# Mutating a nanobody against a Telluria transcriptional regulator

The target is a transcriptional regulator from the Telluria group, possibly a single domain of it. All structures here are predicted, and each effect reflects a model's scoring of the interface, not a measurement.

Target sequence: MPDARNYFCSIEVALDCISGKWKPAIVYRLKGGALRFTELHRQVPQASRKVLTEQLRQLEADGLVVRIALDDEVPRGVCYDLTAVAQGLLPALRLLHDWGIAHAQRQHLHLRLLDERADNEDAP

Starting nanobody: QVQLVESGGGSVQAGGSLRLSCAASGQTDSIRVLGWFRQAPGKEREGVAALLKRVGLKYYADSVKGRFTVSLDNAKNTVYLQMNSLKPEDTALYYCAAGTFFYPGRLDPEDFNYWGQGTQVTVSA

The predicted pose of the binder on its target:
């Protein structure tokens, strides 16, 4: 079943799902479960609120993220979580993450990774 | 790979209160939702309450809203169901359940992966 979209490699199908400026980071931050928008933004602070909202909308439209609004809950809130489909991507993202760390070490790269950077740059 | 053990069931008169506990153990990292279900004799298992583990958002069936409260003690890895103003129709076997995804607006047993053995709650008129 090659389709009219001319994929040359099945890996491209997977990468298209997360081909957005912040989509891999958003998916990875949700690996531990749902997050409220403000909390997710704290964990992806280089993205503006507008950009984060747009990326979440695209992920939702692609069936990778679900928006959960519970109006009768206290405190009232909206949170986002991975769909069951998107959770299937997590093992691959874990392997890519691990490979990236090892590769940076092999190349002697001085990286400020997003997870570590968020802790260091937003000193009170 | 996840074990759930309920406790706290018993008999109480209508209008009374009970608190159920469910201790979770094992590989709980994949668990995103914890919930309570119940099954009365001759009836299907129905959802009572759920809690999204990471953010603490709570969902209740309409029949228990305002009377039941679900909560989580992270230090003990234990979810609770506080049941107040109990009615005879609350009589059922209560199950703790854990899942990897919460579908907004519903509590469907098919969405939950792990189940406890159940604890009996009996409410007399």
């Amino acid at each position: 079943m090659p389709d009219a979209r001319n994929y040359f490699c099945s890996i491209e199908v997977a990468l298209d799902c997360i081909s957005g400026k912040w989509k891999p980071a958003i998916v990875y931050r949700l690996k531990g479960g749902a997050l409220r928008f403000t909390e997710l933004h704290r964990q992806v602070p280089q993205a503006s609120r507008k950009v984060l909202t747009e990326q979440l909308r695209q992920l939702e439209a692609d069936g990778l993220v679900v928006r959960i609004a519970l109006d009768d809950e206290v405190p009232r809130g909206v949170c986002y979580d991975l769909t069951a489909v998107a959770q299937g991507l997590l093992p691959a993202l874990r392997l890519l993450h691990d490979w990236g760390i090892a590769h940076a070490q092999r190349q002697h790269l001085h990286l400020r990774l997003l997870d570590e950077r968020a802790d260091n740059e937003d000193a009170p | 790979q996840v074990q759930l053990v309920e406790s706290g069931g018993g008999s109480v008169q209508a209008g009374g209160s009970l608190r159920l506990s469910c201790a979770a153990s094992g590989q709980t990292d994949s668990i995103r939702v914890l919930g309570w279900f119940r099954q009365a004799p001759g009836k299907e298992r129905e959802g009572v309450a759920a809690l999204l583990k990471r953010v603490g958002l709570k969902y209740y069936a309409d029949s228990v809203k305002g009377r039941f409260t679900v909560s989580l003690d992270n230090a003990k890895n234990t979810v609770y169901l506080q049941m107040n103003s109990l009615k005879p129709e609350d009589t059922a076997l209560y199950y703790c359940a854990a899942g990897t995804f919460f579908y907004p607006g519903r509590l469907d047993p098919e969405d939950f992966n792990y189940w406890g053995q159940g604890t009996q709650v009996t409410v007399s008129a």

Numbering is sequential along each chain, not by an antibody scheme. In CDR1, Arg32 forms a salt bridge with target Asp81. CDR2 lies against the target loop around Gly33 and nearby strands, while CDR3 reaches target Val66, Ile68 and Gln87. Framework Lys65 pairs with target Asp72. Every mutation is in the nanobody, and each mutant is built on and compared with the baseline, the best design so far.

## 1. Leu52→Tyr/Arg54→Pro

In CDR2, Leu52 rests on target Ile68, while Arg54 hydrogen-bonds to the backbone of target Arg29 and Gly33. The modelled interface deteriorates sharply. No reliable pose emerges; tyrosine's bulk or proline's backbone constraint could be responsible.

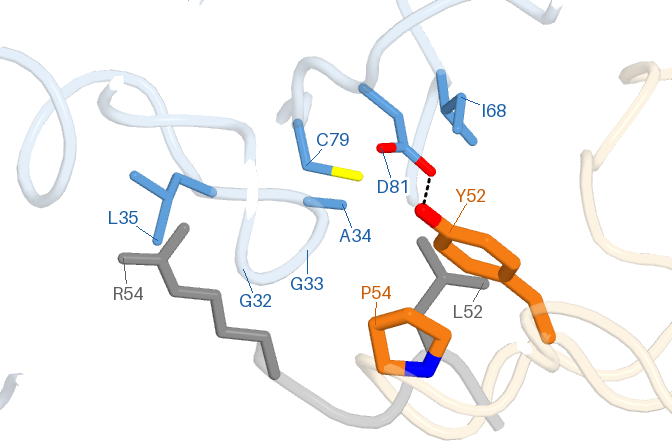
Leu52→Tyr/Arg54→Pro near target Gly33 and Ile68, with old side chains gray, new ones orange and target residues blue. Throughout, dashed lines are the polar contacts of just the one model drawn; the text follows the consensus of the predictions, so the two can differ.

## 2. Arg32→Lys/Leu52→Ile

Besides pairing with target Asp81, Arg32 hydrogen-bonds to the backbone of target Leu30 and Lys31; Leu52 touches target Ile68. This mutant is far inferior by the score and cannot be placed confidently. Lysine keeps the charge but may not match arginine's spread of hydrogen bonds, though isoleucine could also contribute.

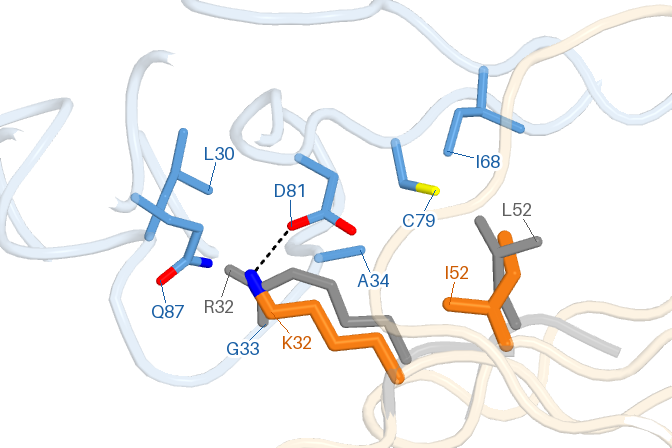
Arg32→Lys/Leu52→Ile beside target Leu30, Ile68 and Asp81.

## 3. Leu52→Phe/Phe101→Val

Leu52 contacts target Ile68, and Phe101 in CDR3 covers target Val66, Leu82 and Thr83. The pair underperforms in silico. Its pose is uncertain, so contacts cannot tell us which mutation matters.

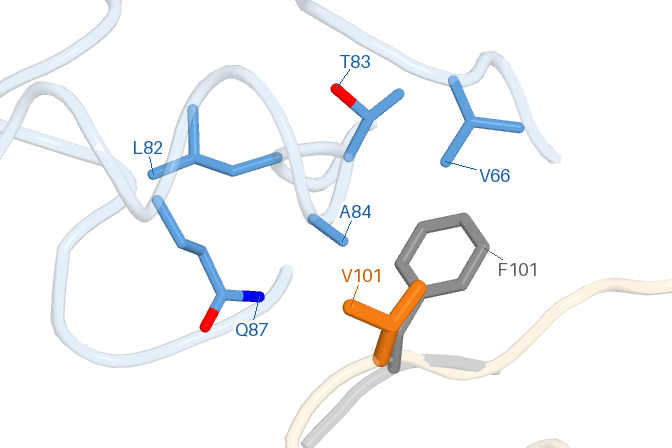
Phe101→Val with target Val66, Leu82 and Thr83.

## 4. Lys58→Arg/Phe101→Leu

Lys58 in CDR2 only grazes target Leu70 and Glu73, while Phe101 lies against target Val66, Leu82 and Thr83. The change is predicted to be tolerated, without gain, and the baseline stays. Arg58 remains peripheral and Leu101 keeps only target Thr83, suggesting that the aromatic ring is dispensable.

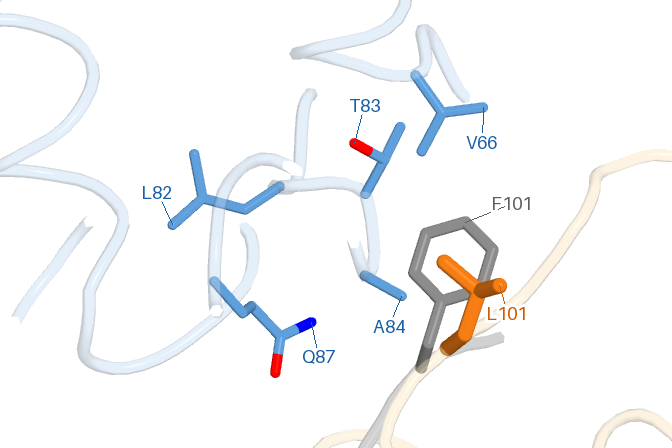
Phe101→Leu beside target Val66 and Thr83.

## 5. Leu57→Pro/Lys58→Leu

Leu57 leans on target Arg36, Leu70 and Cys79, next to the lightly engaged Lys58. The modelled interface improves greatly, and this becomes the baseline. Both new residues merely brush the target, but Val55 gains packing on target Arg36 and Leu70, and Arg54 adds a hydrogen bond to the target Gly32 backbone. A better-seated CDR2 may explain the gain.

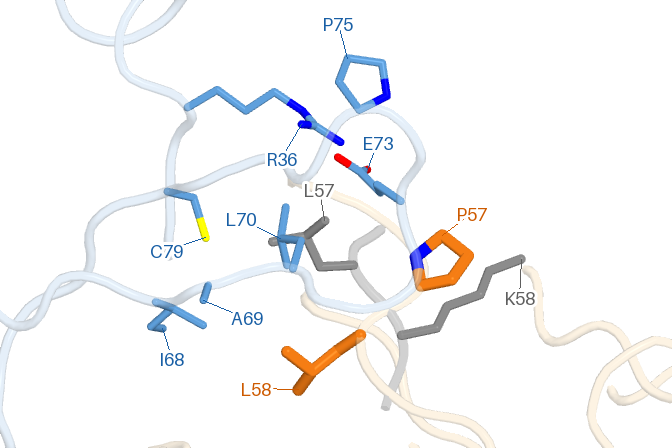
Leu57→Pro/Lys58→Leu near target Arg36, Leu70 and Cys79.

## 6. Leu52→Tyr/Tyr59→Met

Leu52 sits against target Ile68, and Tyr59 in CDR2 skims target Asp72. By the model, this mutant is much less likely to bind. Tyr52 spreads over target Ala34, Ile68 and Cys79, and the Met59 backbone hydrogen-bonds to target Asp72. These added contacts do not explain the decline.

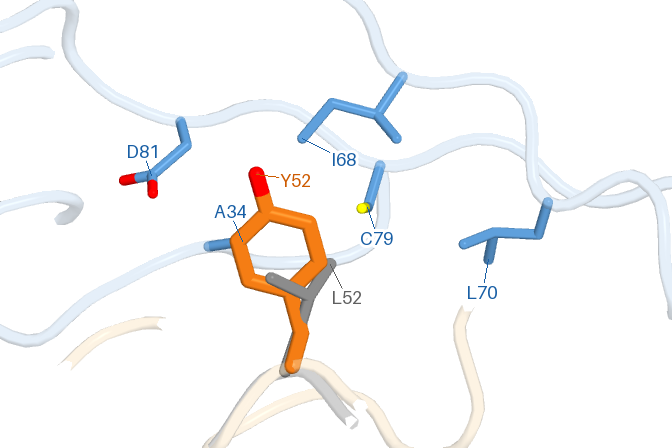
Leu52→Tyr among target Ala34, Ile68 and Cys79.

## 7. Leu52→Tyr/Tyr59→Ala

The same positions change, again starting from contact with target Ile68 and a glancing touch on Asp72. The result is predicted to be severely damaging. Tyr52 packs as in mutant 6, while Val55, Thr100 and Phe101 lose contacts with target Leu70, Gln87 and Val66, respectively. The ring may shift the nanobody, but losing Tyr59 is also common to both mutants.

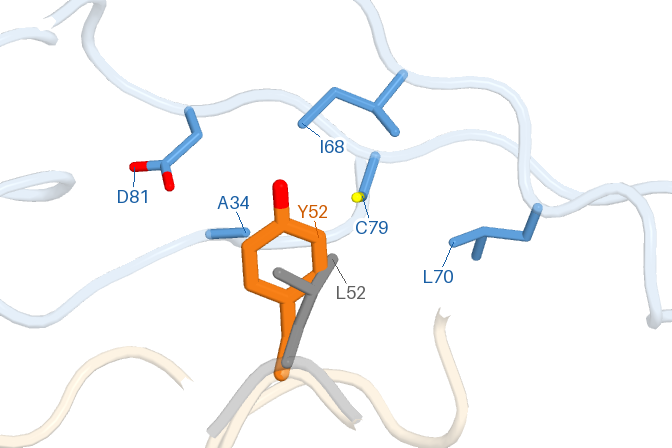
Leu52→Tyr with target Ala34, Ile68 and Leu70.

## 8. Arg32→Tyr/Tyr59→Asn

Arg32 links the target's Leu30 and Lys31 backbone to its Asp81, whereas Tyr59 hardly reaches target Asp72. The mutant underperforms badly in silico, with no dependable pose. Tyrosine cannot form the salt bridge, a plausible cause, although Asn59 may share the blame.

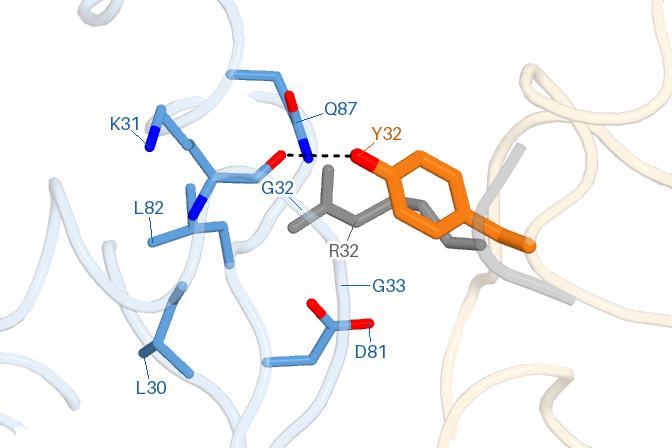
Arg32→Tyr near target Leu30, Lys31 and Asp81.

## 9. Phe102→Thr/Asp108→Leu

In CDR3, Phe102 packs against target Ile68, and Asp108 has no lasting target contact. This mutant is superior by the score and is carried forward. Thr102 keeps that packing and adds a hydrogen bond to target Asp81, while Leu108 stays unengaged. Phe101 trades target Val66 and Leu82 for Ala84 and Gln87, and Leu52 loosens from target Ile68. Threonine's hydroxyl is the likeliest benefit, though it is not tested alone.

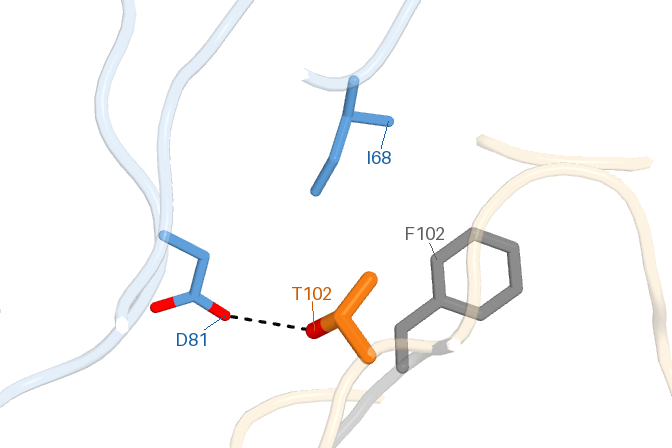
Phe102→Thr beside target Ile68 and Asp81.

## 10. Arg32→Glu/Phe101→Tyr

Arg32 holds its salt bridge to target Asp81, and Phe101 now rests on target Ala84 and Gln87. The modelled interface deteriorates steeply. Glu32 brings negative charge close to target Asp81, and the Lys65 salt bridge to target Asp72 disappears. Repulsion probably outweighs the new hydrogen bonds from Tyr101 to the backbone of target Leu82 and Ala84.

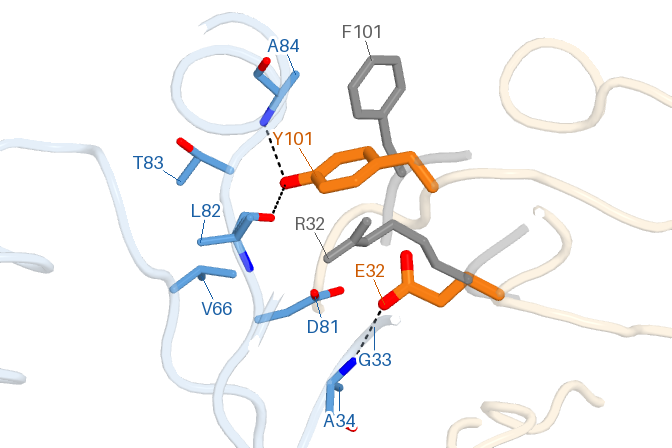
Arg32→Glu/Phe101→Tyr with target Asp81, Leu82 and Ala84.

## 11. Arg54→Trp/Val55→Ile

Arg54 hydrogen-bonds to the backbone of target Arg29, Gly32 and Gly33 and packs along that loop; Val55 contacts target Ala34, Leu35, Arg36 and Cys79. The combination is far inferior by the score. Ile55 adds target Leu70, but Trp54 retains only the bond to target Gly32. Its rigid ring may fit the loop poorly.

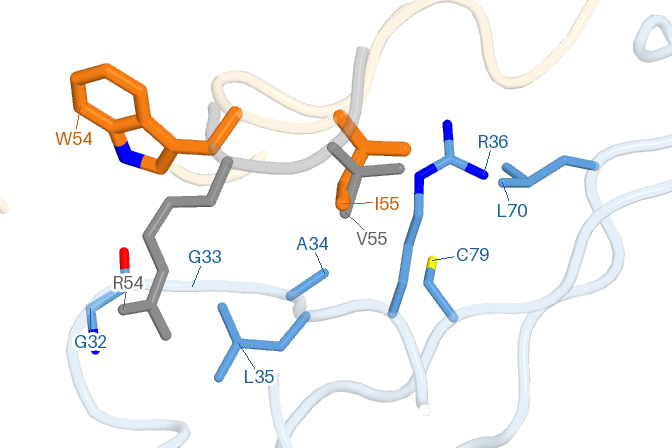
Arg54→Trp/Val55→Ile near target Gly32, Leu35 and Leu70.

## 12. Leu52→Thr/Val55→Ala

Leu52 now just brushes target Ala34, Ile68, Leu70 and Cys79, while Val55 lies on target Ala34 to Arg36 and Cys79. The modelled interface is essentially unchanged in quality, so the baseline stands. Thr52 packs on target Ala34, the Ala55 backbone hydrogen-bonds to target Arg36, and Lys65 switches from target Asp72 to Asp71. Smaller side chains apparently suffice here.

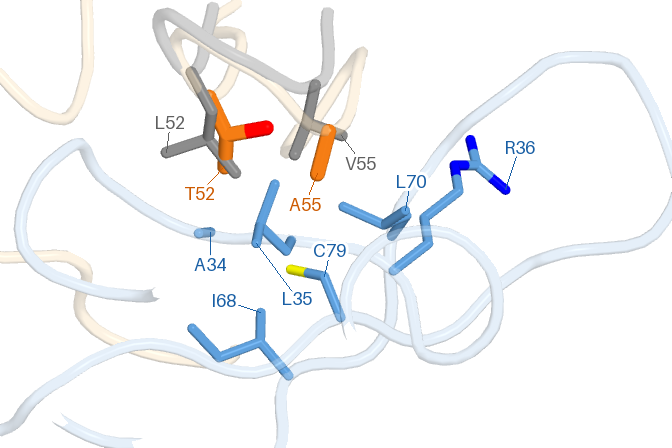
Leu52→Thr/Val55→Ala beside target Ala34, Arg36 and Cys79.

## 13. Arg54→Leu/Phe101→Val

Arg54 both hydrogen-bonds to the target loop and packs on its Gly32, Gly33 and Leu35; Phe101 meets target Ala84 and Gln87. The pair is predicted to be advantageous and becomes the baseline. Leu54 keeps the packing without the hydrogen bonds, suggesting that fit matters more than charge here. Val101 retains target Ala84, while Leu52 settles against target Ala34 and Thr102 against Asp81. Val101 also appears in mutant 3, so that setback may stem from Phe52 or the earlier background.

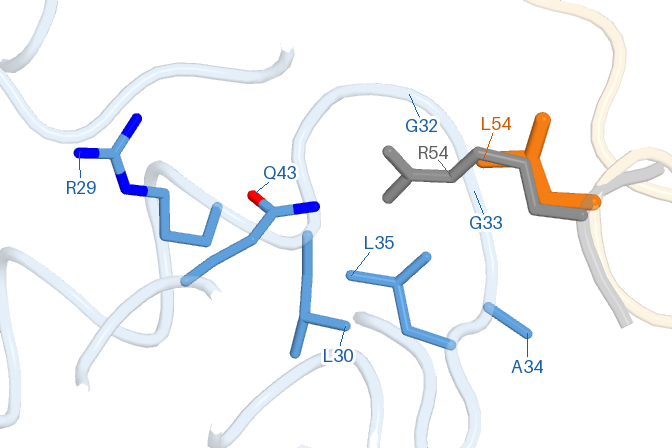
Arg54→Leu against target Gly32, Gly33 and Leu35.

## 14. Leu52→Phe/Thr102→Lys

Leu52 touches target Ala34, and Thr102 packs on target Ile68 and hydrogen-bonds to Asp81. Binding becomes much less likely, by the model. No trustworthy pose results; although lysine could in principle pair with target Asp81, either larger side chain may crowd the site.

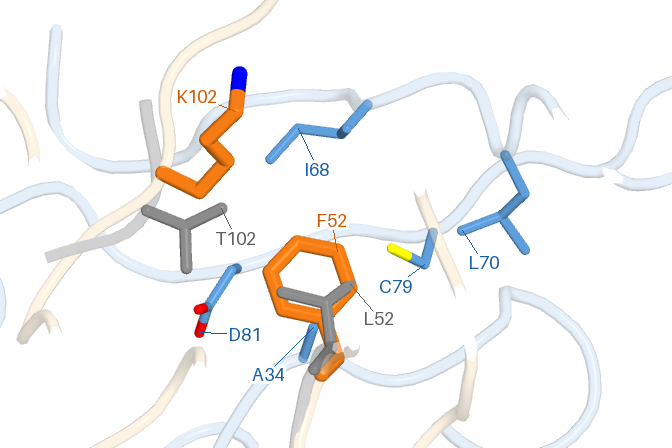
Leu52→Phe/Thr102→Lys near target Ala34, Ile68 and Asp81.

## 15. Arg32→Gly/Leu54→Trp

Arg32 engages target Leu30, Lys31 and Asp81, while Leu54 lines target Gly32, Gly33 and Leu35. The mutant underperforms heavily in silico and finds no convincing placement. Glycine removes the salt bridge and tryptophan may again misfit, but their effects cannot be separated.

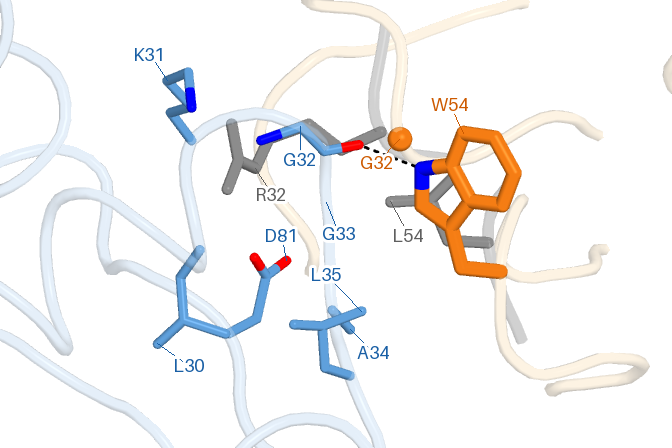
Arg32→Gly/Leu54→Trp with target Lys31, Gly33 and Asp81.

## The final design and what the target wants

Mutant 13 is the best overall, carrying Arg54→Leu/Leu57→Pro/Lys58→Leu/Phe101→Val/Phe102→Thr/Asp108→Leu. Its interface is confidently predicted and far superior to the start by the score.

Final nanobody: QVQLVESGGGSVQAGGSLRLSCAASGQTDSIRVLGWFRQAPGKEREGVAALLKLVGPLYYADSVKGRFTVSLDNAKNTVYLQMNSLKPEDTALYYCAAGTVTYPGRLLPEDFNYWGQGTQVTVSA

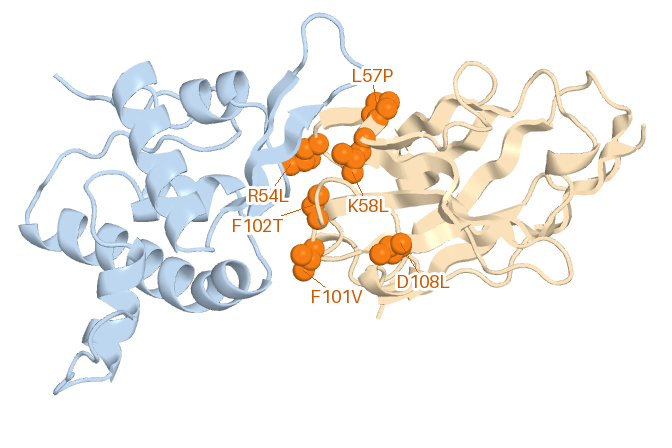
The final complex, with the target pale blue, the nanobody pale orange and side chains that differ from the start as orange spheres.

Because mutations come in pairs, preferences at single positions are inferences. The predictions favor arginine at nanobody position 32, linking target Asp81 to the backbone of target Leu30 and Lys31. Threonine at 102, small and polar, meets the same aspartate while packing on target Ile68.

Along target Gly32 to Arg36, they favor modest aliphatic side chains: Leu52, Leu54 and Val55, supported by the Pro57/Leu58 pair. Valine suffices at 101 against target Ala84. Pro104 on target Val66 and Ile68, the Thr100 backbone bond to target Gln87, and Lys65 opposite target Asp72 complete the interface, though none of the three is varied.

The predictions argue against replacing Arg32, notably with an acid facing target Asp81, and against aromatic rings at 52 or tryptophan at 54. Replacing Tyr59, or putting proline at 54 or lysine at 102, also warrants caution, although each appears only alongside another suspect mutation.